# Mutating a minibinder against a HAD-superfamily hydrolase

The target is a HAD-superfamily hydrolase, subfamily IA, variant 1, from Lactobacillaceae.

Target sequence, possibly one domain of the protein: MKYSTLLFDVDDTLLNFQAAEHDALKKLFQTIGQPLTTEVYADYHQFNEQLWQQYELGEISRQTLLDTRFRRFFDHYGQVVDGKAYEQRYRSFLAEGHSPMPQAKQLLADLSASHDIYVVTNGIAKTQHRRLNESGLAPYFTNVFASETVGVQKPNPGFFDYVAHNIQGFSKDQSLVIGDSLTSDIKGANLYGLDSVWFNPTHQPNTIRLKPTYEIDHLLRLEAIV

Starting binder sequence: SLSIWEVYGRIINGLYKAIPDLPEEEFRAVMRAMRQFYIEQGQPDGFELPTYEEFAAVVKRVLPDSKDATDENIRAAHDAM

In silico complex, binder last:
């Protein structure tokens, strides 16, 4: 056993965030009597990704992102909305989205008896807690570290420093970060000096200068690495 | 009822306070077994701390020969949760 401690991202690594996002946005549009078209969803997904990237860079606070996301999005369509009310509805729908990624539950069941497994996420603590609980995955994780609780976000090395100081017996050389995000998970792991696994099921090119320690396209491949 | 992470945190705290000299390997073995205990329960509405009997059964099963996990220390760890 090479790695005794596994630090997993949630969204698009263990839980299908895109499915949860799409379904939550569809439910929000139903509450306002509007259909969600493929084009509008694609626009939202891209807009939301750009906002969370700004958050990763420290260019926008989490609270500002959440308070303004829907007002700004609907402004593009010439609609004035109560952005905070829309955010509250959307977040309640998003928390209902907990479909596991393929092989995620089997992987966790296979590793849980021999490895100490934790969540590391930039997502909203309450939302991720509910999604992990309702997916049935929560008991596999000894703890959940959300950027909201930590006070800084991935890729800031202070995030992983907090995680390391809050795991008894933490050792960098026995710890592995697993995630789908080059700019959050892989960069954060590299900056803090942790080995990393890039989960890349769609075979996207590596767009950063830092290389992950490993790259996989199916979650069960981790069993040969850890 | 508690979140599962509050439960694990309370178990960790109990072990750390009452058995601070527990070898890391033994500590990890107990925590992995406690996670398996809760995985098998499948209770989505909330979790409870283990009873003393549940906790002691797990510890004695995974650490039958531990010099640090005595009956007195197991009781003290549970009380410290």
């Amino acid at each position: 056993m090479k790695y005794s401690t596994l630090l997993f991202d949630v969204d698009d690594t263990l839980l299908n965030f895109q499915a949860a996002e799409h379904d939550a946005l569809k439910k929000l549009f139903q509450t306002i009597g509007q259909p969600l078209t493929t084009e509008v969803y694609a626009d939202y997904h891209q807009f939301n990704e750009q906002l969370w990237q700004q958050y990763e860079l420290g260019e926008i606070s989490r609270q500002t992102l959440l308070d303004t996301r829907f007002r700004r999005f609907f402004d593009h369509y010439g609609q004035v909305v109560d952005g905070k009310a829309y955010e509250q509805r959307y977040r309640s729908f998003l928390a209902e989205g907990h479909s596991p990624m393929p092989q995620a539950k089997q992987l966790l069941a296979d590793l849980s008896a021999s490895h100490d497994i934790y969540v590391v996420t930039n997502g909203i603590a309450k939302t991720q807690h509910r999604r992990l609980n309702e997916s049935g995955l929560a008991p596999y994780f000894t703890n959940v570290f959300a950027s909201e609780t930590v006070g800084v976000q991935k890729p800031n090395p202070g995030f992983f420093d907090y995680v390391a100081h809050n795991i008894q017996g933490f050792s960098k050389d026995q710890s592995l970060v697993i995630g789908d995000s080059l700019t959050s998970d892989i960069k954060g792991a590299n900056l803090y000096g942790l080995d990393s696994v890039w989960f890349n099921p769609t075979h996207q090119p590596n767009t950063i200068r830092l290389k992950p320690t490993y790259e996989i396209d199916h979650l069960l491949r981790l069993e040969a690495i850890v | 009822s508690l979140s599962i992470w509050e439960v694990y945190g309370r178990i960790i705290n109990g072990l750390y306070k009452a058995i601070p000299d527990l070898p890391e390997e033994e500590f990890r073995a107990v925590m992995r077994a406690m996670r398996q205990f809760y995985i098998e329960q499948g209770q989505p509405d909330g979790f409870e701390l283990p009873t003393y009997e549940e906790f002691a059964a797990v510890v004695k099963r995974v650490l039958p020969d531990s010099k640090d996990a005595t009956d007195e220390n197991i009781r003290a760890a549970h009380d410290a949760m």

Every structure and binding outcome here comes from computation, not experiment.

## Variant 1: Y16Q

What happens when glutamine replaces tyrosine in the binder's first helix?

Result: Y16Q is predicted to bind far better than the starting design. Tyrosine rests against the target's Q168, whereas glutamine hydrogen-bonds to it, suggesting that a flexible amide suits this polar loop residue. This variant becomes the template, the best design so far, on which new mutations are made and judged.

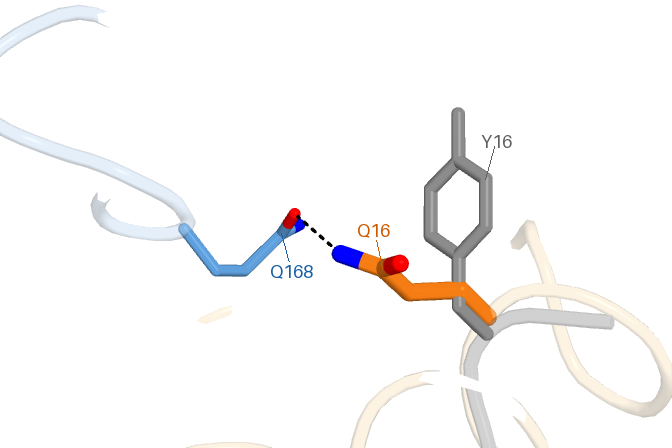
Y16Q beside the target's Q168, with the old side chain gray, the new one orange and target residues blue. These views use one predicted model apiece and draw its polar contacts as dashes; a bond that most other predictions lack is treated as absent in the text.

## Variant 2: Y8F

Does the binder's Y8, also in helix 1, need its hydroxyl?

Result: Y8F is computed to be strongly unfavorable. The ring still meets the target's F141 and T142, but loses both its packing against P139 and its hydrogen bond to that residue's backbone. The hydroxyl probably holds the ring in place, and Y8 stays.

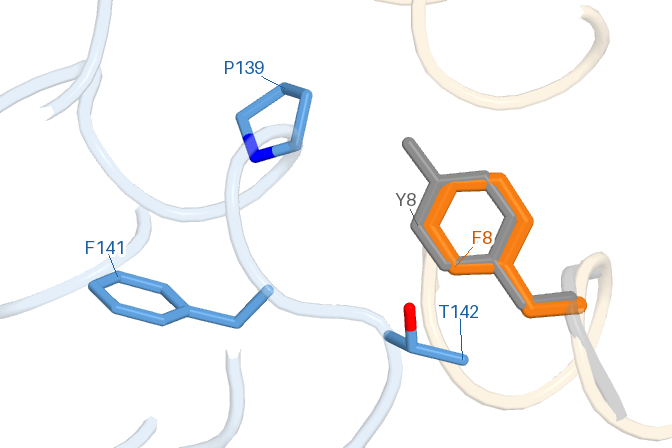
Y8F with the target's P139, F141 and T142.

## Variant 3: W5M

Can flexible methionine stand in for tryptophan in helix 1?

Result: W5M is predicted to bind worse, so the template keeps W5. Tryptophan lies against the target's H129, L132, A138, N143 and V144 and hydrogen-bonds to the backbone of A138 and F141. Methionine keeps most of the packing and touches F141, but loses L132 and both bonds. Hydrophobicity alone seems insufficient here.

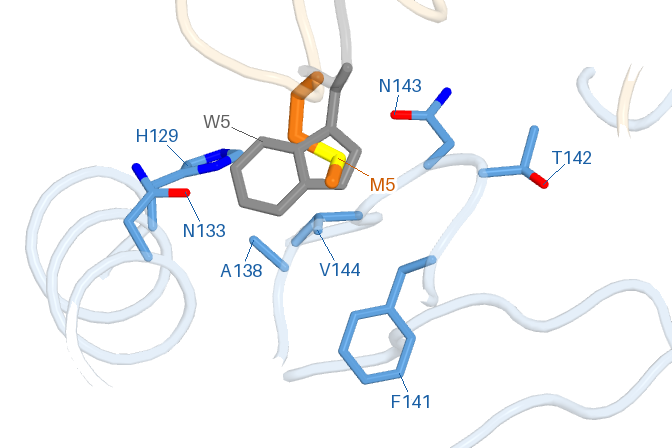
W5M among the target's H129, A138, F141, N143 and V144.

## Variant 4: I39D

How does aspartate fare in place of isoleucine in the binder's second helix?

Result: Predicted binding is far worse, and I39D is dropped. Isoleucine sits against the target's P139 and Y140, where burying a charge would probably be costly. The variant cannot be placed reliably on the target, so its own contacts are unknown.

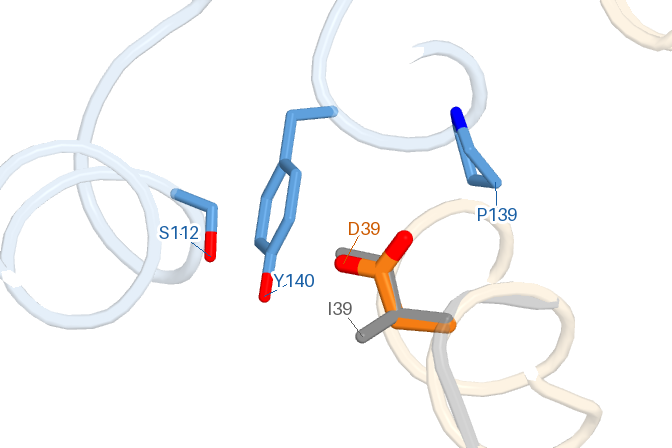
I39D, laid onto the template's pose, near the target's S112, P139 and Y140.

## Variant 5: F47I

What if the binder's loop residue F47 trades its ring for isoleucine's branched chain?

Result: F47I is computed to be roughly neutral, leaving the template unchanged. Phenylalanine touches the target's P139, while isoleucine makes no lasting contact, and the binder's I4 also loses touch with P139. These contacts appear to contribute little.

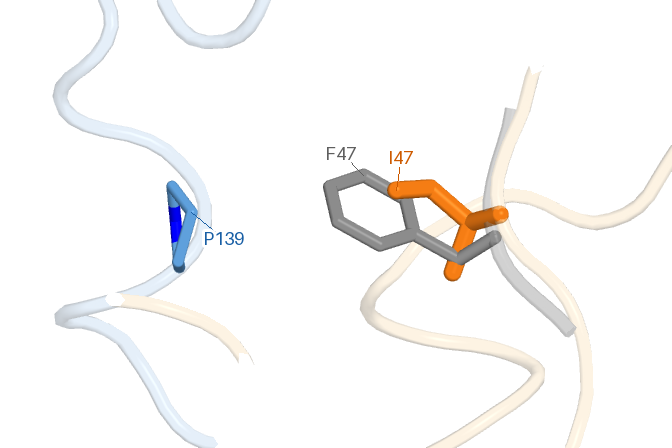
F47I beside the target's P139.

## Variant 6: P44K and F47W

What do lysine at 44 and tryptophan at 47 do together in that loop?

Result: The pair is predicted to bind better, and both mutations enter the template. Position 44 has no consistent target contact before or after, and W47 meets the target's P139 as phenylalanine does. The binder's Q43 gains a hydrogen bond to the target's backbone at E134, while its R32 loses one at A113. The larger ring may cover P139 better, or removing proline may let the loop shift, but neither mutation is tested alone.

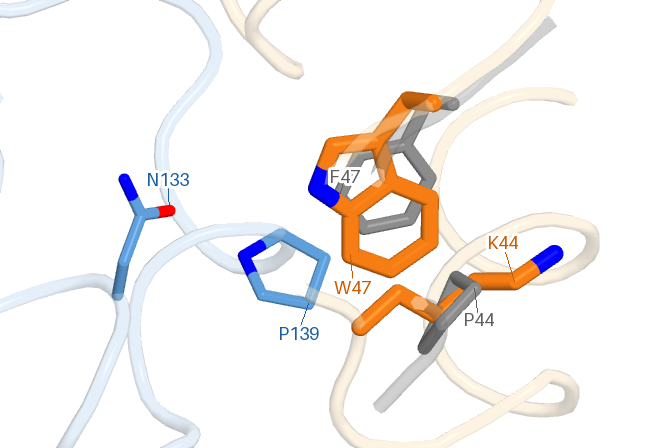
P44K and F47W with the target's N133 and P139.

## Variant 7: I39Q

Does an uncharged polar side chain suit position 39 of helix 2?

Result: I39Q is computed to be highly unfavorable and is not kept. Glutamine retains contact with the target's P139 and Y140 and even hydrogen-bonds to the P139 backbone, while the binder's R28 gains a bond to the backbone of target Q168. However, binder W5 and R35 lose bonds to the target's backbone at A138 and S112, respectively, and binder Y8 leaves target F141. The new bonds may come at the expense of the wider fit.

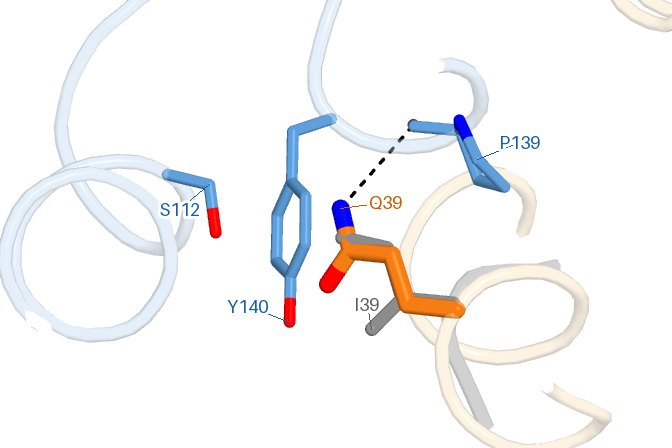
I39Q with the target's S112, P139 and Y140.

## Variant 8: R32K

Are arginine and lysine, both positive, interchangeable at position 32 of helix 2?

Result: R32K is predicted to bind worse, so R32 remains. Arginine lies along the target's S114 and H115 and forms a salt bridge with D116. Lysine instead contacts A113 and bonds to its backbone. The binder also loses R28's bridge to target D116 and Q43's bond to target E134. Arginine's reach and broad charged tip seem to matter beyond the charge itself.

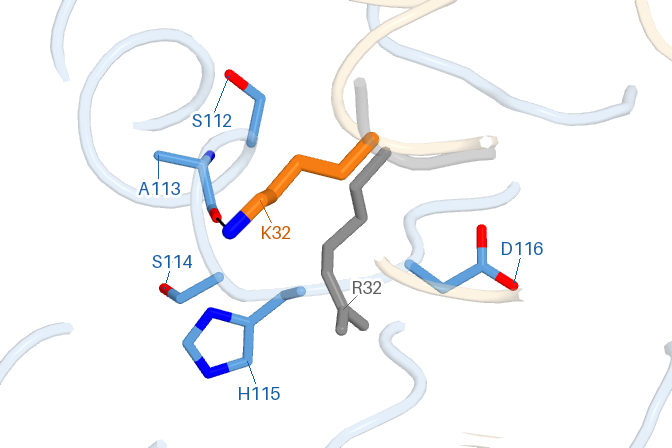
R32K beside the target's S112 through D116.

## Variant 9: E24V

What follows when a small, nonpolar valine replaces glutamate in helix 2?

Result: E24V is computed to be favorable and joins the template. Glutamate touches the target's Q168 and G169 and hydrogen-bonds to Q168, whereas valine touches only G169. The contacts alone do not explain the gain, though valine may avoid the cost of stripping water from a charged group.

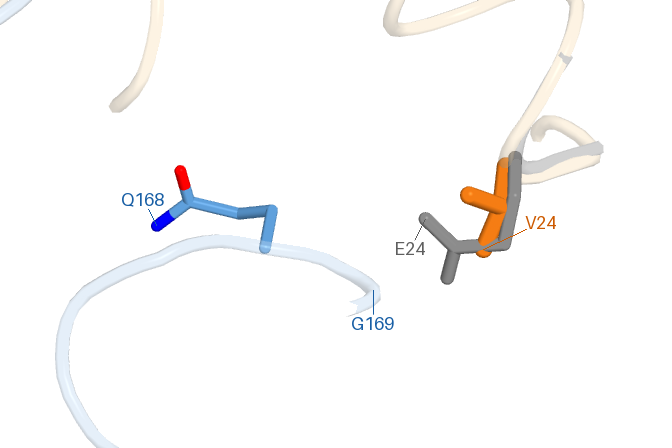
E24V with the target's Q168 and G169.

## Variant 10: I39K

How does a long, positively charged side chain do at binder position 39?

Result: I39K is predicted to bind worse and is set aside. Lysine keeps contact with the target's Y140 but not P139. The binder's I4 also leaves P139, and its Q36 loses a hydrogen bond to target S112 and contact with A113. Lysine's hydrocarbon stem may only partly replace isoleucine.

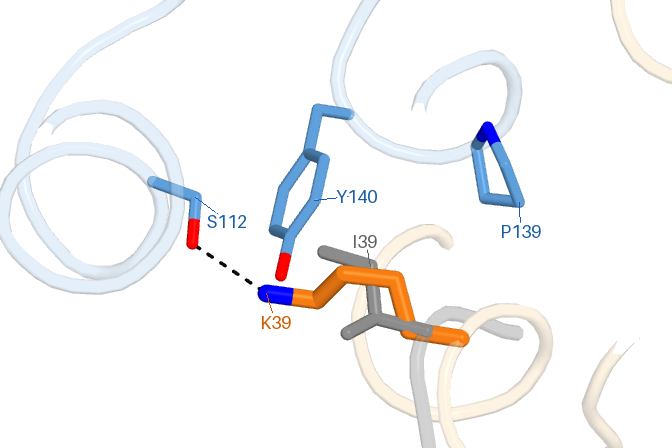
I39K near the target's S112, P139 and Y140.

## Variant 11: W5Y and I39F

What if helix 1 takes a smaller aromatic residue while helix 2 gains a ring?

Result: Together they are computed to be strongly unfavorable, and neither is kept. Y5 holds the hydrogen bond to the target's A138 backbone but loses the one to F141, along with packing against H129 and L132. F39 adds target S112 to P139 and Y140, yet binder I4 loses P139 and binder Q36 loses S112 and A113. Either mutation could be responsible.

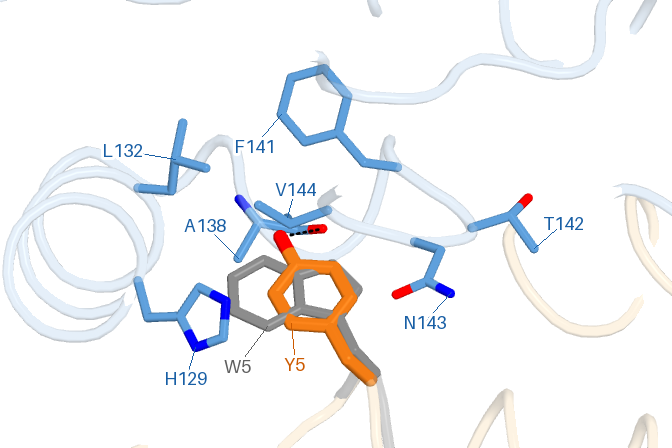
W5Y among the target's H129, L132, A138, F141, N143 and V144.

## Variant 12: F27D and R28N

Can two short polar residues replace these large neighbors in helix 2?

Result: This variant is predicted to bind far worse, and the template stands. F27 rests on the target's Q168, while R28 pairs with D116 and bonds to the G169 backbone. D27 only grazes Q168, and N28 hardly reaches D116 or Q168. Binder V24 shifts from G169 to Q168, and binder Y8 and R32 lose target F141 and H115, respectively. Lost packing and lost charge pairing may both contribute.

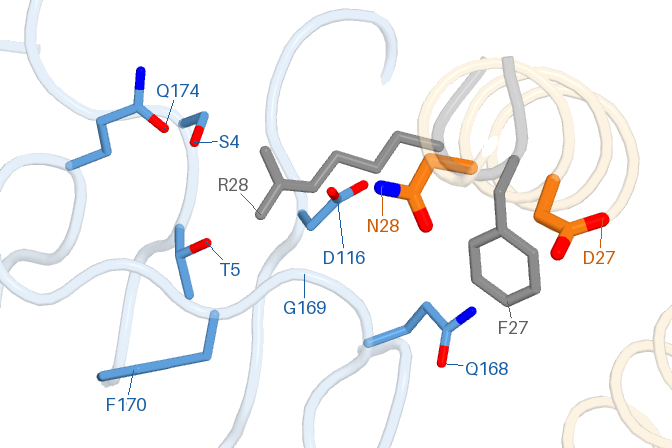
F27D and R28N with target residues including D116, Q168 and G169.

## Variant 13: I39W

Does a much larger hydrophobic residue suit binder position 39?

Result: I39W is computed to be unfavorable, so isoleucine stays. Tryptophan keeps the target's P139 and Y140 and reaches S112, and binder R35 gains a bond to the Y140 backbone. But binder Q36 loses its hold on target S112 and A113, suggesting that the ring disturbs its neighbor.

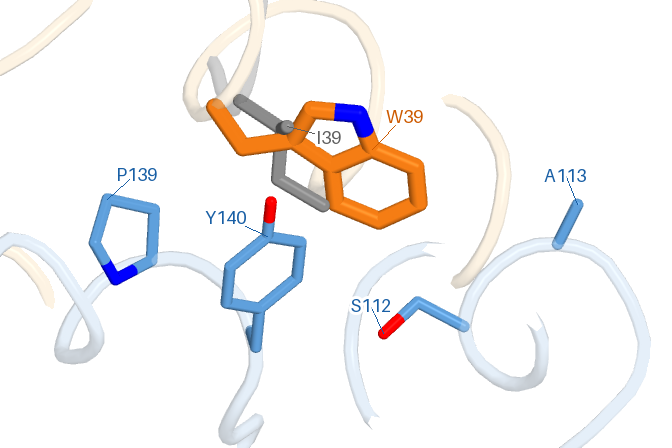
I39W with the target's S112, A113, P139 and Y140.

## Variant 14: R28E and R32F

What happens when two arginines of helix 2 become glutamate and phenylalanine?

Result: Far worse binding is predicted, and both arginines stay. In the template, each forms a salt bridge with the target's D116. Neither replacement can do so, and glutamate may repel it. With no dependable model of this complex, the new contacts are unknown, and the two effects cannot be separated.

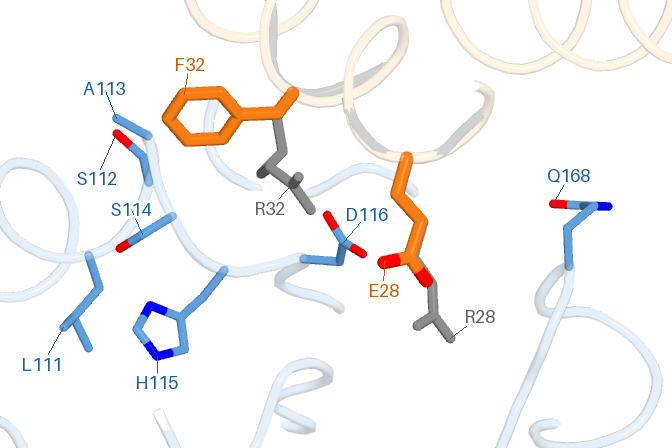
R28E and R32F, laid onto the template's pose, near the target's S114, H115, D116 and Q168.

## Variant 15: V7I and Q43P

What comes of a slightly larger side chain in helix 1 plus a proline in the loop?

Result: The pair is predicted to bind about as well as the template and is not adopted. Neither valine nor isoleucine at position 7 steadily touches the target. Q43 hydrogen-bonds to the target's backbone at N133 and E134, and proline gives up both bonds.

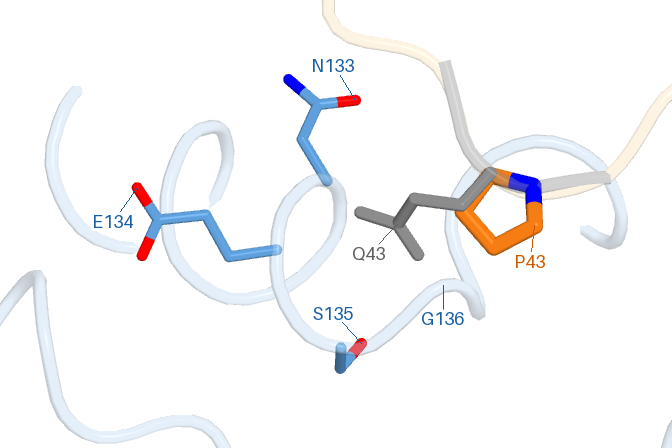
Q43P beside the target's N133 through G136.

## Variant 16: R28A and I39Y

How does helix 2 respond to alanine at 28 and tyrosine at 39?

Result: The combination is computed to be highly unfavorable and is dropped. A28 scarcely reaches the target's D116, losing the salt bridge and the bond to the G169 backbone. Y39 meets target S112, P139 and Y140, while binder Q36 again loses S112 and A113. Both changes plausibly contribute, in unknown shares.

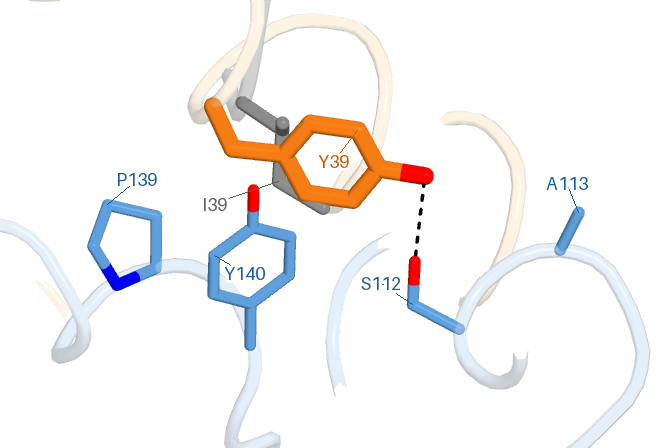
I39Y with the target's S112, A113, P139 and Y140.

## Variant 17: Q43P

What does the loop proline do by itself?

Result: Predicted binding is essentially unchanged, and the template keeps Q43. Proline again removes the hydrogen bonds to the target's N133 and E134. They appear dispensable, perhaps because water satisfies those backbone groups equally well.

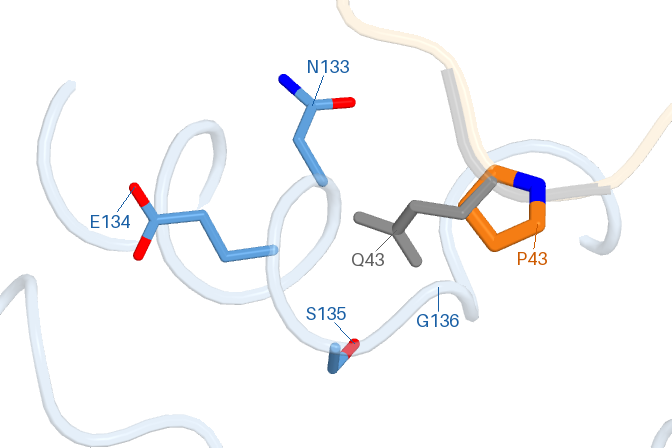
Q43P with the target's N133, E134, S135 and G136.

## The best design and what the target wants

The best design is variant 9, which carries Y16Q, E24V, P44K and F47W. It is predicted to bind far better than the start, with a confidently modelled interface.

Final sequence: SLSIWEVYGRIINGLQKAIPDLPVEEFRAVMRAMRQFYIEQGQKDGWELPTYEEFAAVVKRVLPDSKDATDENIRAAHDAM

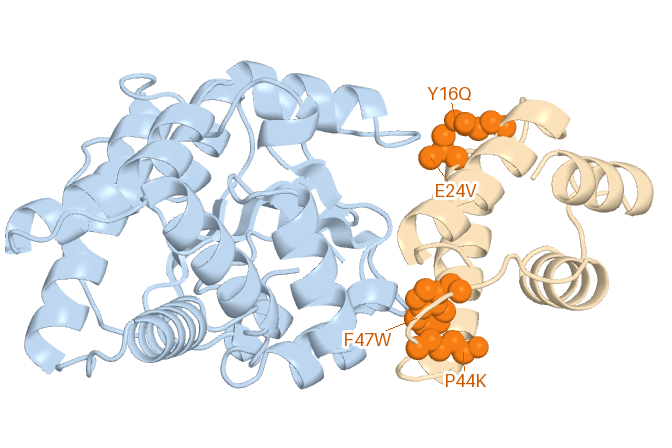
The final complex, with the target pale blue, the binder pale orange and side chains that differ from the start as orange spheres.

In helix 1, the predictions favor aromatic residues that also hydrogen-bond: W5 and Y8 both pack against the target and bond to its backbone around A138 to F141. In helix 2, they favor arginines facing the target's D116, with R32 preferred over lysine. Support for the binder's R28 and neighboring F27 comes only from paired mutations, and for R35 only from its contacts.

Against the target's P139 and Y140, compact, nonpolar I39 is favored over every replacement tried. Near the target's Q168 and G169, the predictions prefer Q16 and V24, although Q16's hydrogen bond is not among the final design's contacts. In the binder's loop, K44 and W47 are favored as a pair, while position 43 tolerates proline.

The predictions argue against charged, polar or bulky residues at binder position 39, against trimming W5 or Y8, and against giving up the salt bridges to the target's D116.